Side-chain changes in a minibinder against a STAS domain protein

The target was a STAS domain-containing protein from Planctomycetia. Its site was a helical surface with an exposed phenylalanine, a largely nonpolar patch around a glycine, and a cluster of arginines.

Target sequence: MLNFTTSETGGVMIVSFEAVEEENLDWQFSRRDWLYKTIESREDGRFALDLTDVGYLASSEIGFLVTVKRRIDRRKGQLVLYGVAPYVLDIFRTMNLHKILEVADTRTAALARLRT

The 89-residue binder met this site with two helices and the loop between them.

Starting binder: MSAREEVARQLRLAEFALEEAVGEPDFFDALEALVDIIDLVERGGSSEEMRRLIQRAKRKVRGRIGRMSPARRIVYRHLERAADAVERL

The predicted pose of the binder on its target:
């Protein structure tokens, strides 16, 4: 499962992910629901997803990231991912998600793409 | 819990279940249909609009063949519960 923490830098909300051994689906639902509500509270929101500590994604976690993108798009926001391991990038390419999920090479590059 | 709150809860549970099906055919169409309904409910849309969009989402989740994966069956069940709750608005 993925847990996350949030922080803010220069008007960008950073969502920093980590893999956890949690098996409680109610907890996972509540965490995802909290993030979706946070996204929806920000018209034109700018988000960076930090995947530095994530070496693997299960299918539901990929589905979660796609849902995050869709919710941001409906609020006319922007999303960039960074810290994406080569194995995870290969998964994105195999699933044709590289056209949906914008990935930057570094945190600095991600933040530069999100400035307004 | 009010009927409106129950509609919203069942739709978010359907979305959570759908995330397991990300690699399946028509996943993006089903997700788009679900996100549309969730947005409608949050904006205070009419029960008639909710009913129409829920039925559309059920068709997208069921697909053309009529066989559903375990994840899709869970999504479908939550959509049925959402539809039932809409009738109580």
């Amino acid at each position: 499962m993925l847990n996350f923490t949030t922080s803010e830098t220069g008007g960008v909300m950073i969502v920093s992910f980590e893999a956890v051994e949690e098996e409680n689906l109610d907890w996972q639902f509540s965490r995802r629901d909290w993030l979706y509500k946070t996204i929806e509270s920000r018209e034109d929101g700018r988000f960076a997803l930090d995947l530095t500590d994530v070496g693997y994604l299960a299918s539901s976690e990929i589905g979660f990231l796609v849902t995050v993108k869709r919710r941001i798009d409906r609020r006319k926001g922007q999303l960039v991912l960074y810290g994406v391991a080569p194995y995870v990038l290969d998964i994105f390419r195999t699933m044709n998600l590289h056209k949906i999920l914008e990935v930057a090479d570094t945190r600095t590059a991600a933040l530069a793409r999100l400035r307004t | 819990m009010s009927a409106r709150e129950e509609v919203a809860r069942q739709l978010r549970l359907a979305e959570f279940a759908l995330e397991e099906a990300v690699g399946e055919p028509d996943f993006f169409d089903a997700l788009e249909a679900l996100v549309d309904i969730i947005d409608l409910v949050e904006r205070g849309g009419s029960s008639e609009e909710m009913r129409r969009l829920i039925q559309r989402a059920k068709r997208k989740v069921r697909g053309r063949i009529g066989r559903m994966s375990p994840a899709r069956r869970i999504v479908y069940r939550h959509l049925e519960r959402a539809a039932d709750a809409v009738e109580r608005l």

All structures and outcomes were computed rather than measured, so every effect on binding is a prediction. Each candidate was made from, and compared with, the best design so far, called the incumbent.

(1) Arginine in place of Phe16, with methionine in place of Val35, was strongly disfavored by the calculation. On the binder's first helix, Phe16 had rested against target Leu25, Gln28, Phe29 and Arg32. Arginine lost Leu25 and brought positive charge near Arg32, a plausible cost, although Met35 on the second helix reached more of the arginine cluster.

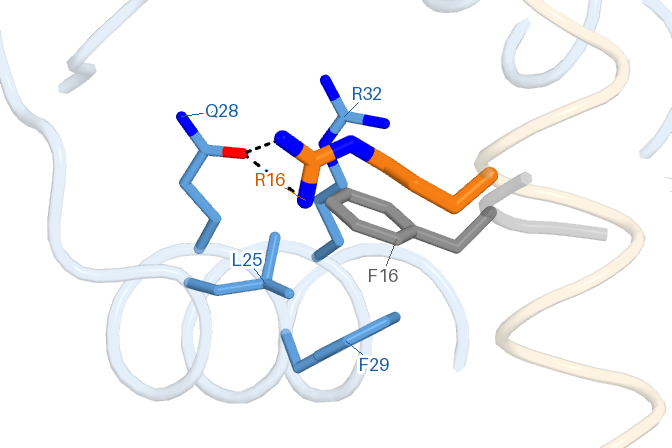
Arginine (orange) in place of Phe16 (gray), with target Leu25, Gln28, Phe29 and Arg32 (blue). The close-ups each come from a single predicted structure, whose polar contacts are dashed; the text follows the consensus of the predictions, so the two can differ.

(2) Methionine in place of Glu15 and phenylalanine in place of Leu31 were strongly disfavored. Glu15 had formed a salt bridge with target Arg71, and Leu31 had touched target Val66 and Thr67. The candidate could not be placed reliably, leaving the cause unresolved.

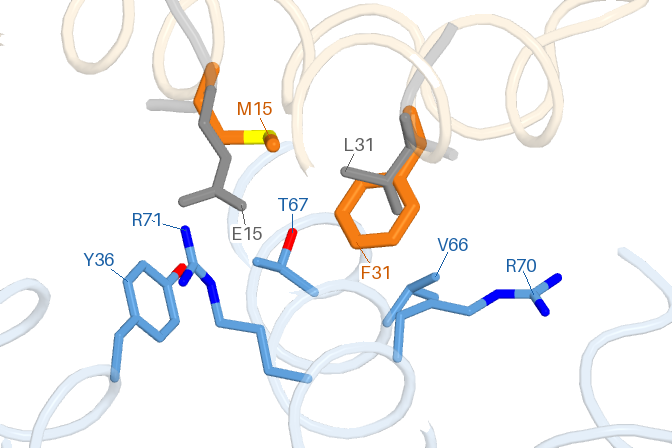
Phenylalanine at 31 and methionine at 15, with target Val66, Thr67 and Arg71.

(3) Tyrosine in place of Arg9 and methionine in place of Phe28 were favored by the calculation, and both were kept. Tyr9 met target Phe29, whereas arginine had made no lasting contact. The flexible Met28 retained target Val66 and Ile100 and exchanged Leu97 for Arg70. Either change could have supplied the gain.

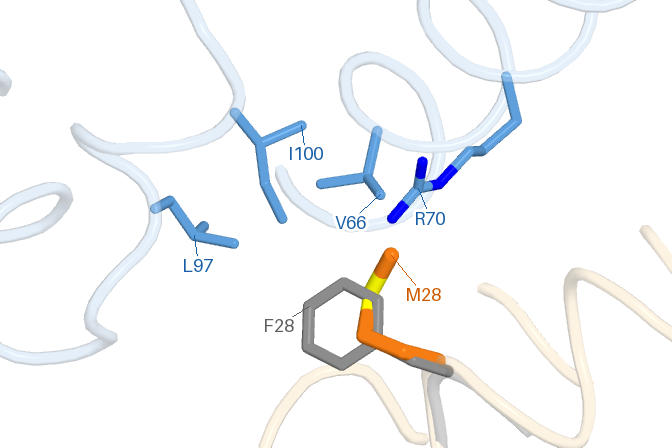
Methionine in place of Phe28, with target Val66, Arg70, Leu97 and Ile100.

(4) With asparagine in place of Glu20 and arginine in place of Glu32, the candidate was strongly disfavored. Asn20 lost the glutamate's hydrogen bond to target Ser60, while the new arginine lay against target Arg70, where like charges probably repelled.

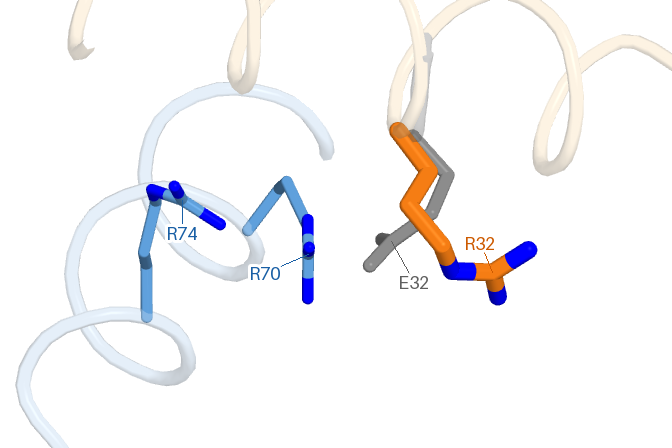
Arginine in place of Glu32, with target Arg70 and Arg74.

(5) Aspartate in place of Glu32 and leucine in place of Val35 were favored and joined the incumbent. Glu32 had only grazed target Arg70 and Arg74, but the shorter aspartate formed salt bridges with both. Leucine extended valine's packing from target Arg74 to Arg70 and Arg71, and gained a backbone hydrogen bond with Arg74. The nonpolar stems of arginines can suit such a side chain.

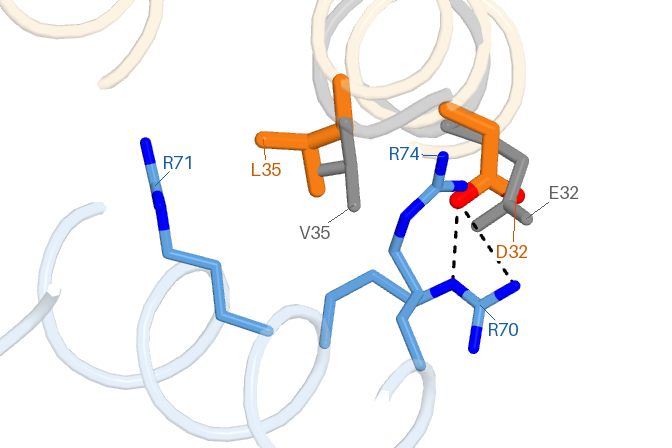
Leucine at 35 and aspartate at 32, with target Arg70, Arg71 and Arg74.

(6) Arginine in place of Phe16, paired with aspartate in place of Met28, was disfavored. Arg16 again gave up target Leu25 and approached target Arg32, while Asp28 lost methionine's contacts with target Val66, Arg70 and Ile100. Both changes traded nonpolar packing for charge.

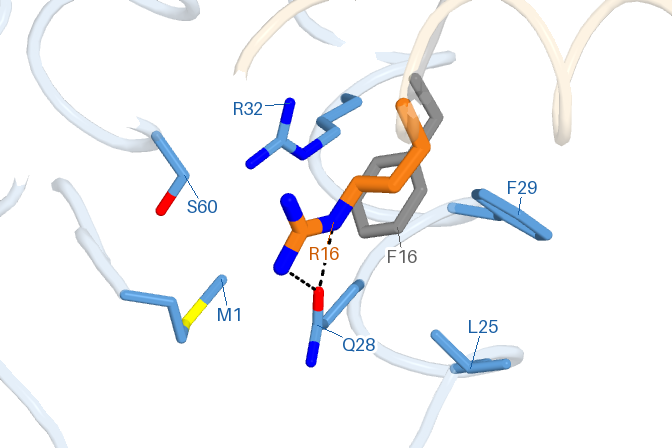
Arginine in place of Phe16, with target Leu25, Gln28, Phe29 and Arg32.

(7) Alanine in place of Glu19 and serine in place of Asp32 were about neutral, so the incumbent stood. Ala19 stayed against target Ser60 and Gly63 but lost Phe64 and the salt bridge to target Arg32. Ser32 merely brushed target Arg74. The salt bridges at both positions therefore appeared dispensable.

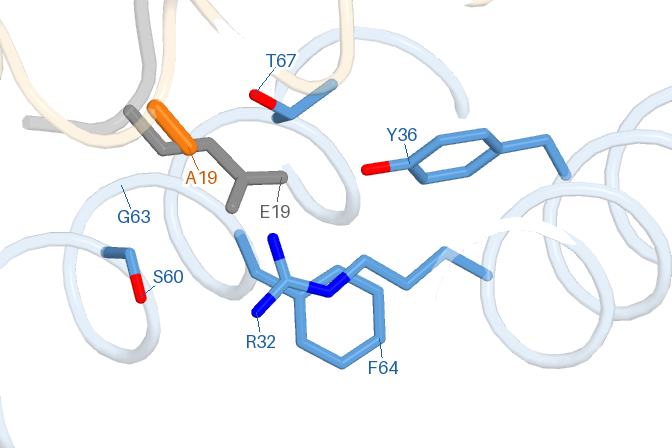
Alanine in place of Glu19, with target Arg32, Ser60, Gly63 and Phe64.

(8) A candidate with tyrosine in place of both Phe16 and Leu35 was disfavored by the calculation. Both rings kept the earlier packing partners, and Tyr16 added a hydrogen bond to target Gln28. However, the backbone hydrogen bond between position 35 and target Arg74 disappeared, as did Glu15's contact with target Thr67, suggesting a poorer fit.

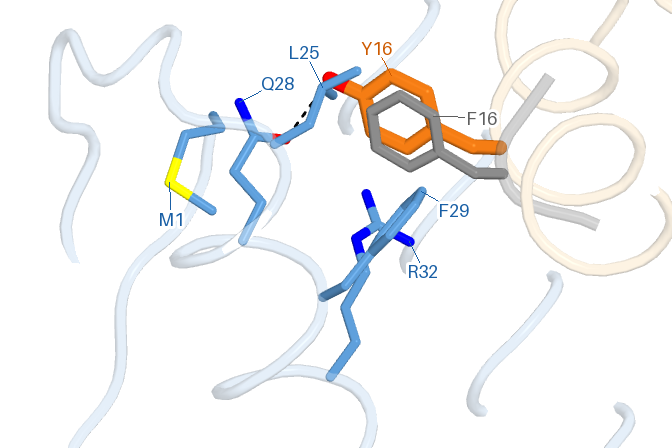
Tyrosine in place of Phe16, with target Leu25, Gln28, Phe29 and Arg32.

(9) Tryptophan in place of Phe27 and glycine in place of Asp32 made little difference and were not kept. Trp27 retained target Val66 and added Gly63. Gly32 exchanged the salt bridges for a backbone hydrogen bond to target Arg74, again suggesting that an acid was optional here, although opposing effects could have cancelled.

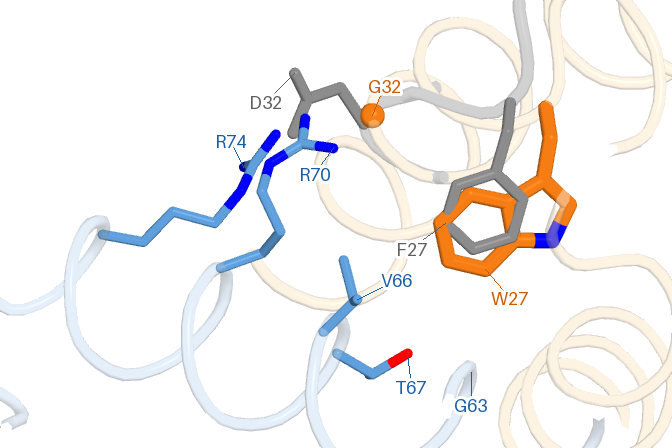
Glycine at 32 and tryptophan at 27, with target Gly63, Val66, Arg70 and Arg74.

(10) Tyrosine in place of both Phe16 and Val22 was disfavored. In the binder's loop, valine had nestled among target Ser59, Ile62, Gly63 and Met95. Tyr22 left Ser59, reached Val66 and Leu97, and hydrogen-bonded to the Met95 backbone, while binder Phe27 lost its contact with Val66. Crowding was possible, but Tyr16, again bonded to target Gln28, may also have contributed.

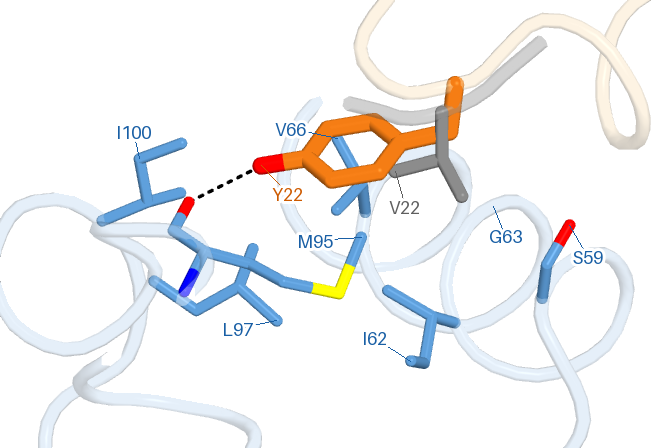
Tyrosine in place of Val22, with target Ser59, Ile62, Val66, Met95 and Leu97.

(11) Asparagine in place of Val22, methionine in place of Phe27 and glutamine in place of Asp32 were together strongly disfavored. No dependable model of the complex emerged, so contacts could not explain the result. A polar amide may have been ill suited to valine's largely nonpolar surroundings.

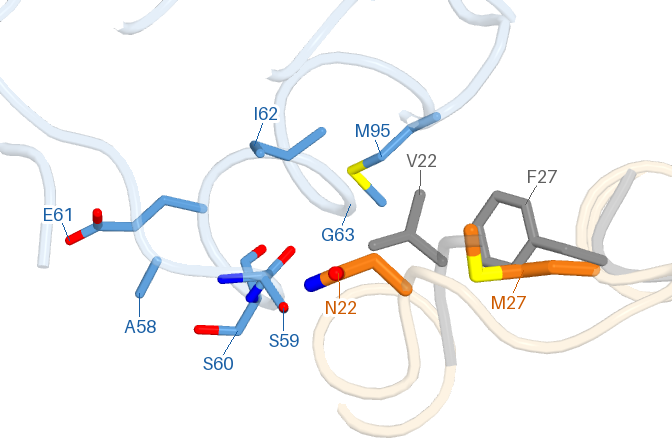
Asparagine at 22 and methionine at 27, laid onto the earlier design's pose, with target Ser59, Ile62, Gly63 and Met95.

(12) With proline in place of Val22, glutamate in place of Asp32 and methionine in place of Leu35, the calculation disfavored the candidate. All three positions kept their partners, offering little explanation. Elsewhere, binder Glu19 and Glu20 lost packing against target Ser60, and binder Leu31 left target Thr67, perhaps reflecting a shifted fit.

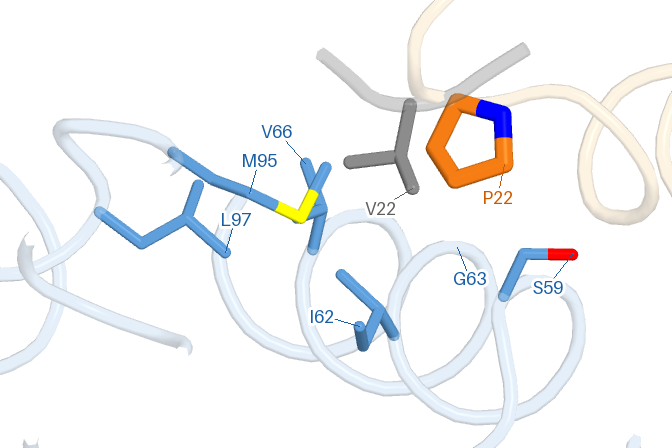
Proline in place of Val22, with target Ser59, Ile62, Gly63 and Met95.

(13) Glutamine in place of Phe16, glutamate in place of Leu31 and tryptophan in place of Leu35 were strongly disfavored. Gln16 kept only target Phe29. Glu31 traded packing against target Thr67 and Arg70 for a hydrogen bond to Thr67, and Trp35 left target Arg70 and Arg74 for Tyr36 and Thr67. New polar contacts apparently did not offset the lost packing.

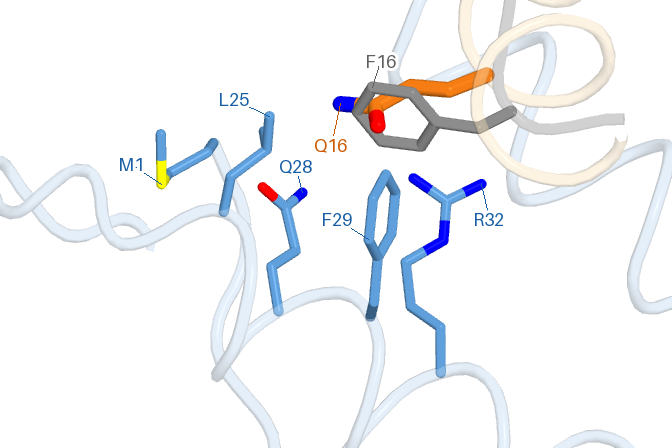
Glutamine in place of Phe16, with target Leu25, Phe29 and Arg32.

(14) Glutamine in place of Val22, with tryptophan in place of both Leu35 and Asp39, was strongly disfavored. The changes put a polar group in the loop, added bulk beside the arginine cluster and removed an acid that had paired with target Arg74. The binder's placement was too uncertain to show which mattered.

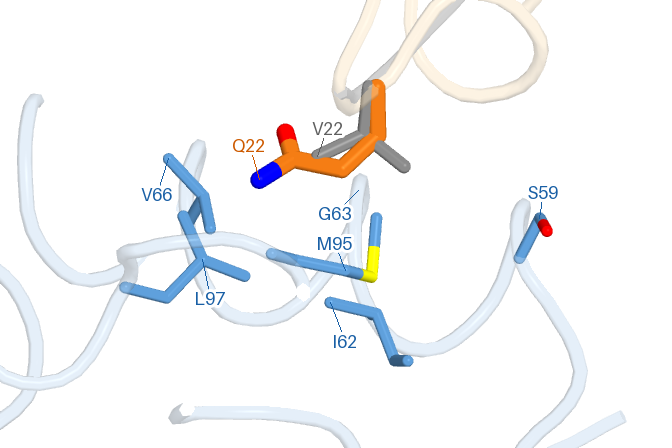
Glutamine in place of Val22, laid onto the earlier design's pose, with target Ser59, Ile62, Gly63 and Met95.

(15) Glycine in place of Glu19 and valine in place of Leu31 were strongly disfavored by the calculation. Gly19 only skimmed target Ser59, Ser60 and Gly63, and Val31 kept target Arg70 but lost Thr67. Because alanine had been tolerated at 19, reduced packing or less stable helices seemed likelier causes than the missing charge.

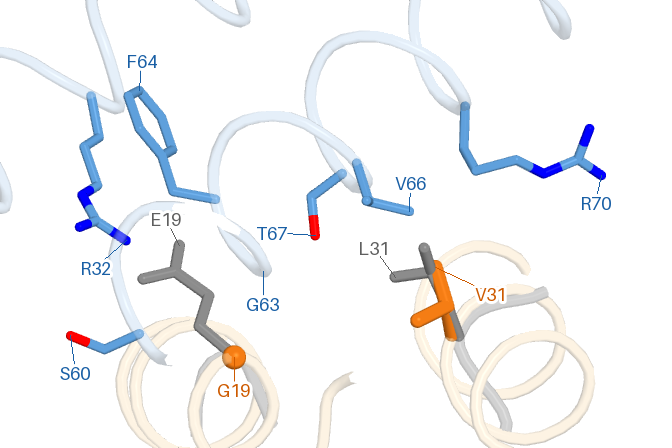
Glycine at 19 and valine at 31, with target Ser60, Gly63, Thr67 and Arg70.

(16) Glutamate in place of Arg12, lysine in place of Leu13 and leucine in place of Glu15 were favored, and all were kept. Glu12 took over the salt bridge to target Arg71 from position 15 and touched target Phe29, although it lay near the like-charged target Asp33, arginine's former partner. Lys13 stayed against Phe29. Leu15 retained target Tyr36 and Thr67, which may have suited a nonpolar neighbor, and binder Glu19 regained hydrogen bonds to both.

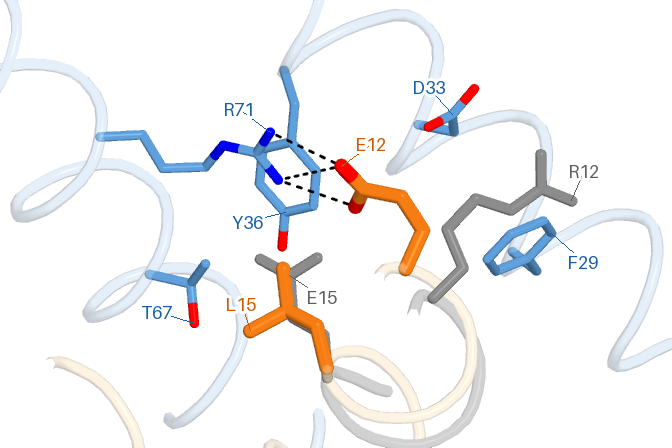
Glutamate at 12 and leucine at 15, with target Phe29, Asp33, Tyr36, Thr67 and Arg71.

Candidate 16 was the best design, strongly favored over the start and with a confidently predicted interface. It carried Tyr9, Glu12, Lys13, Leu15, Met28, Asp32 and Leu35.

Final binder: MSAREEVAYQLEKALFALEEAVGEPDFMDALDALLDIIDLVERGGSSEEMRRLIQRAKRKVRGRIGRMSPARRIVYRHLERAADAVERL

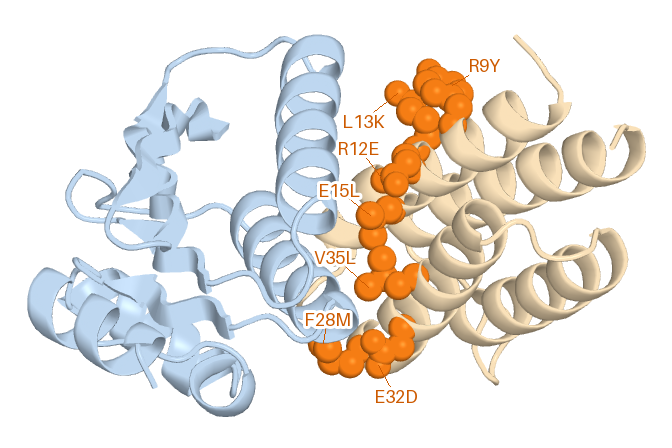
The final complex, with the target pale blue, the binder pale orange and side chains that differ from the start as orange spheres.

Overall, the predictions favored nonpolar packing bordered by acids near the target's arginines, although no change was tested alone. On the binder's first helix, they favored Phe16 against target Leu25 and Phe29, Leu15 against target Tyr36 and Thr67, an acid within reach of target Arg71, and glutamate or alanine at 19 over target Gly63. In the loop, they favored compact Val22 beside target Ile62 and Met95. On the second helix, they favored Met28, Leu31 and Leu35 along the target stretch from Val66 to Arg74, while position 32 tolerated small neutral residues as well as aspartate.

The changes to avoid, judging from the disfavored combinations, were polar or charged groups at 16, polar, bulky or proline replacements at 22, and glycine at 19. The same held for aspartate at 28, replacement of Leu31, positive charge at 32 and large aromatic rings at 35.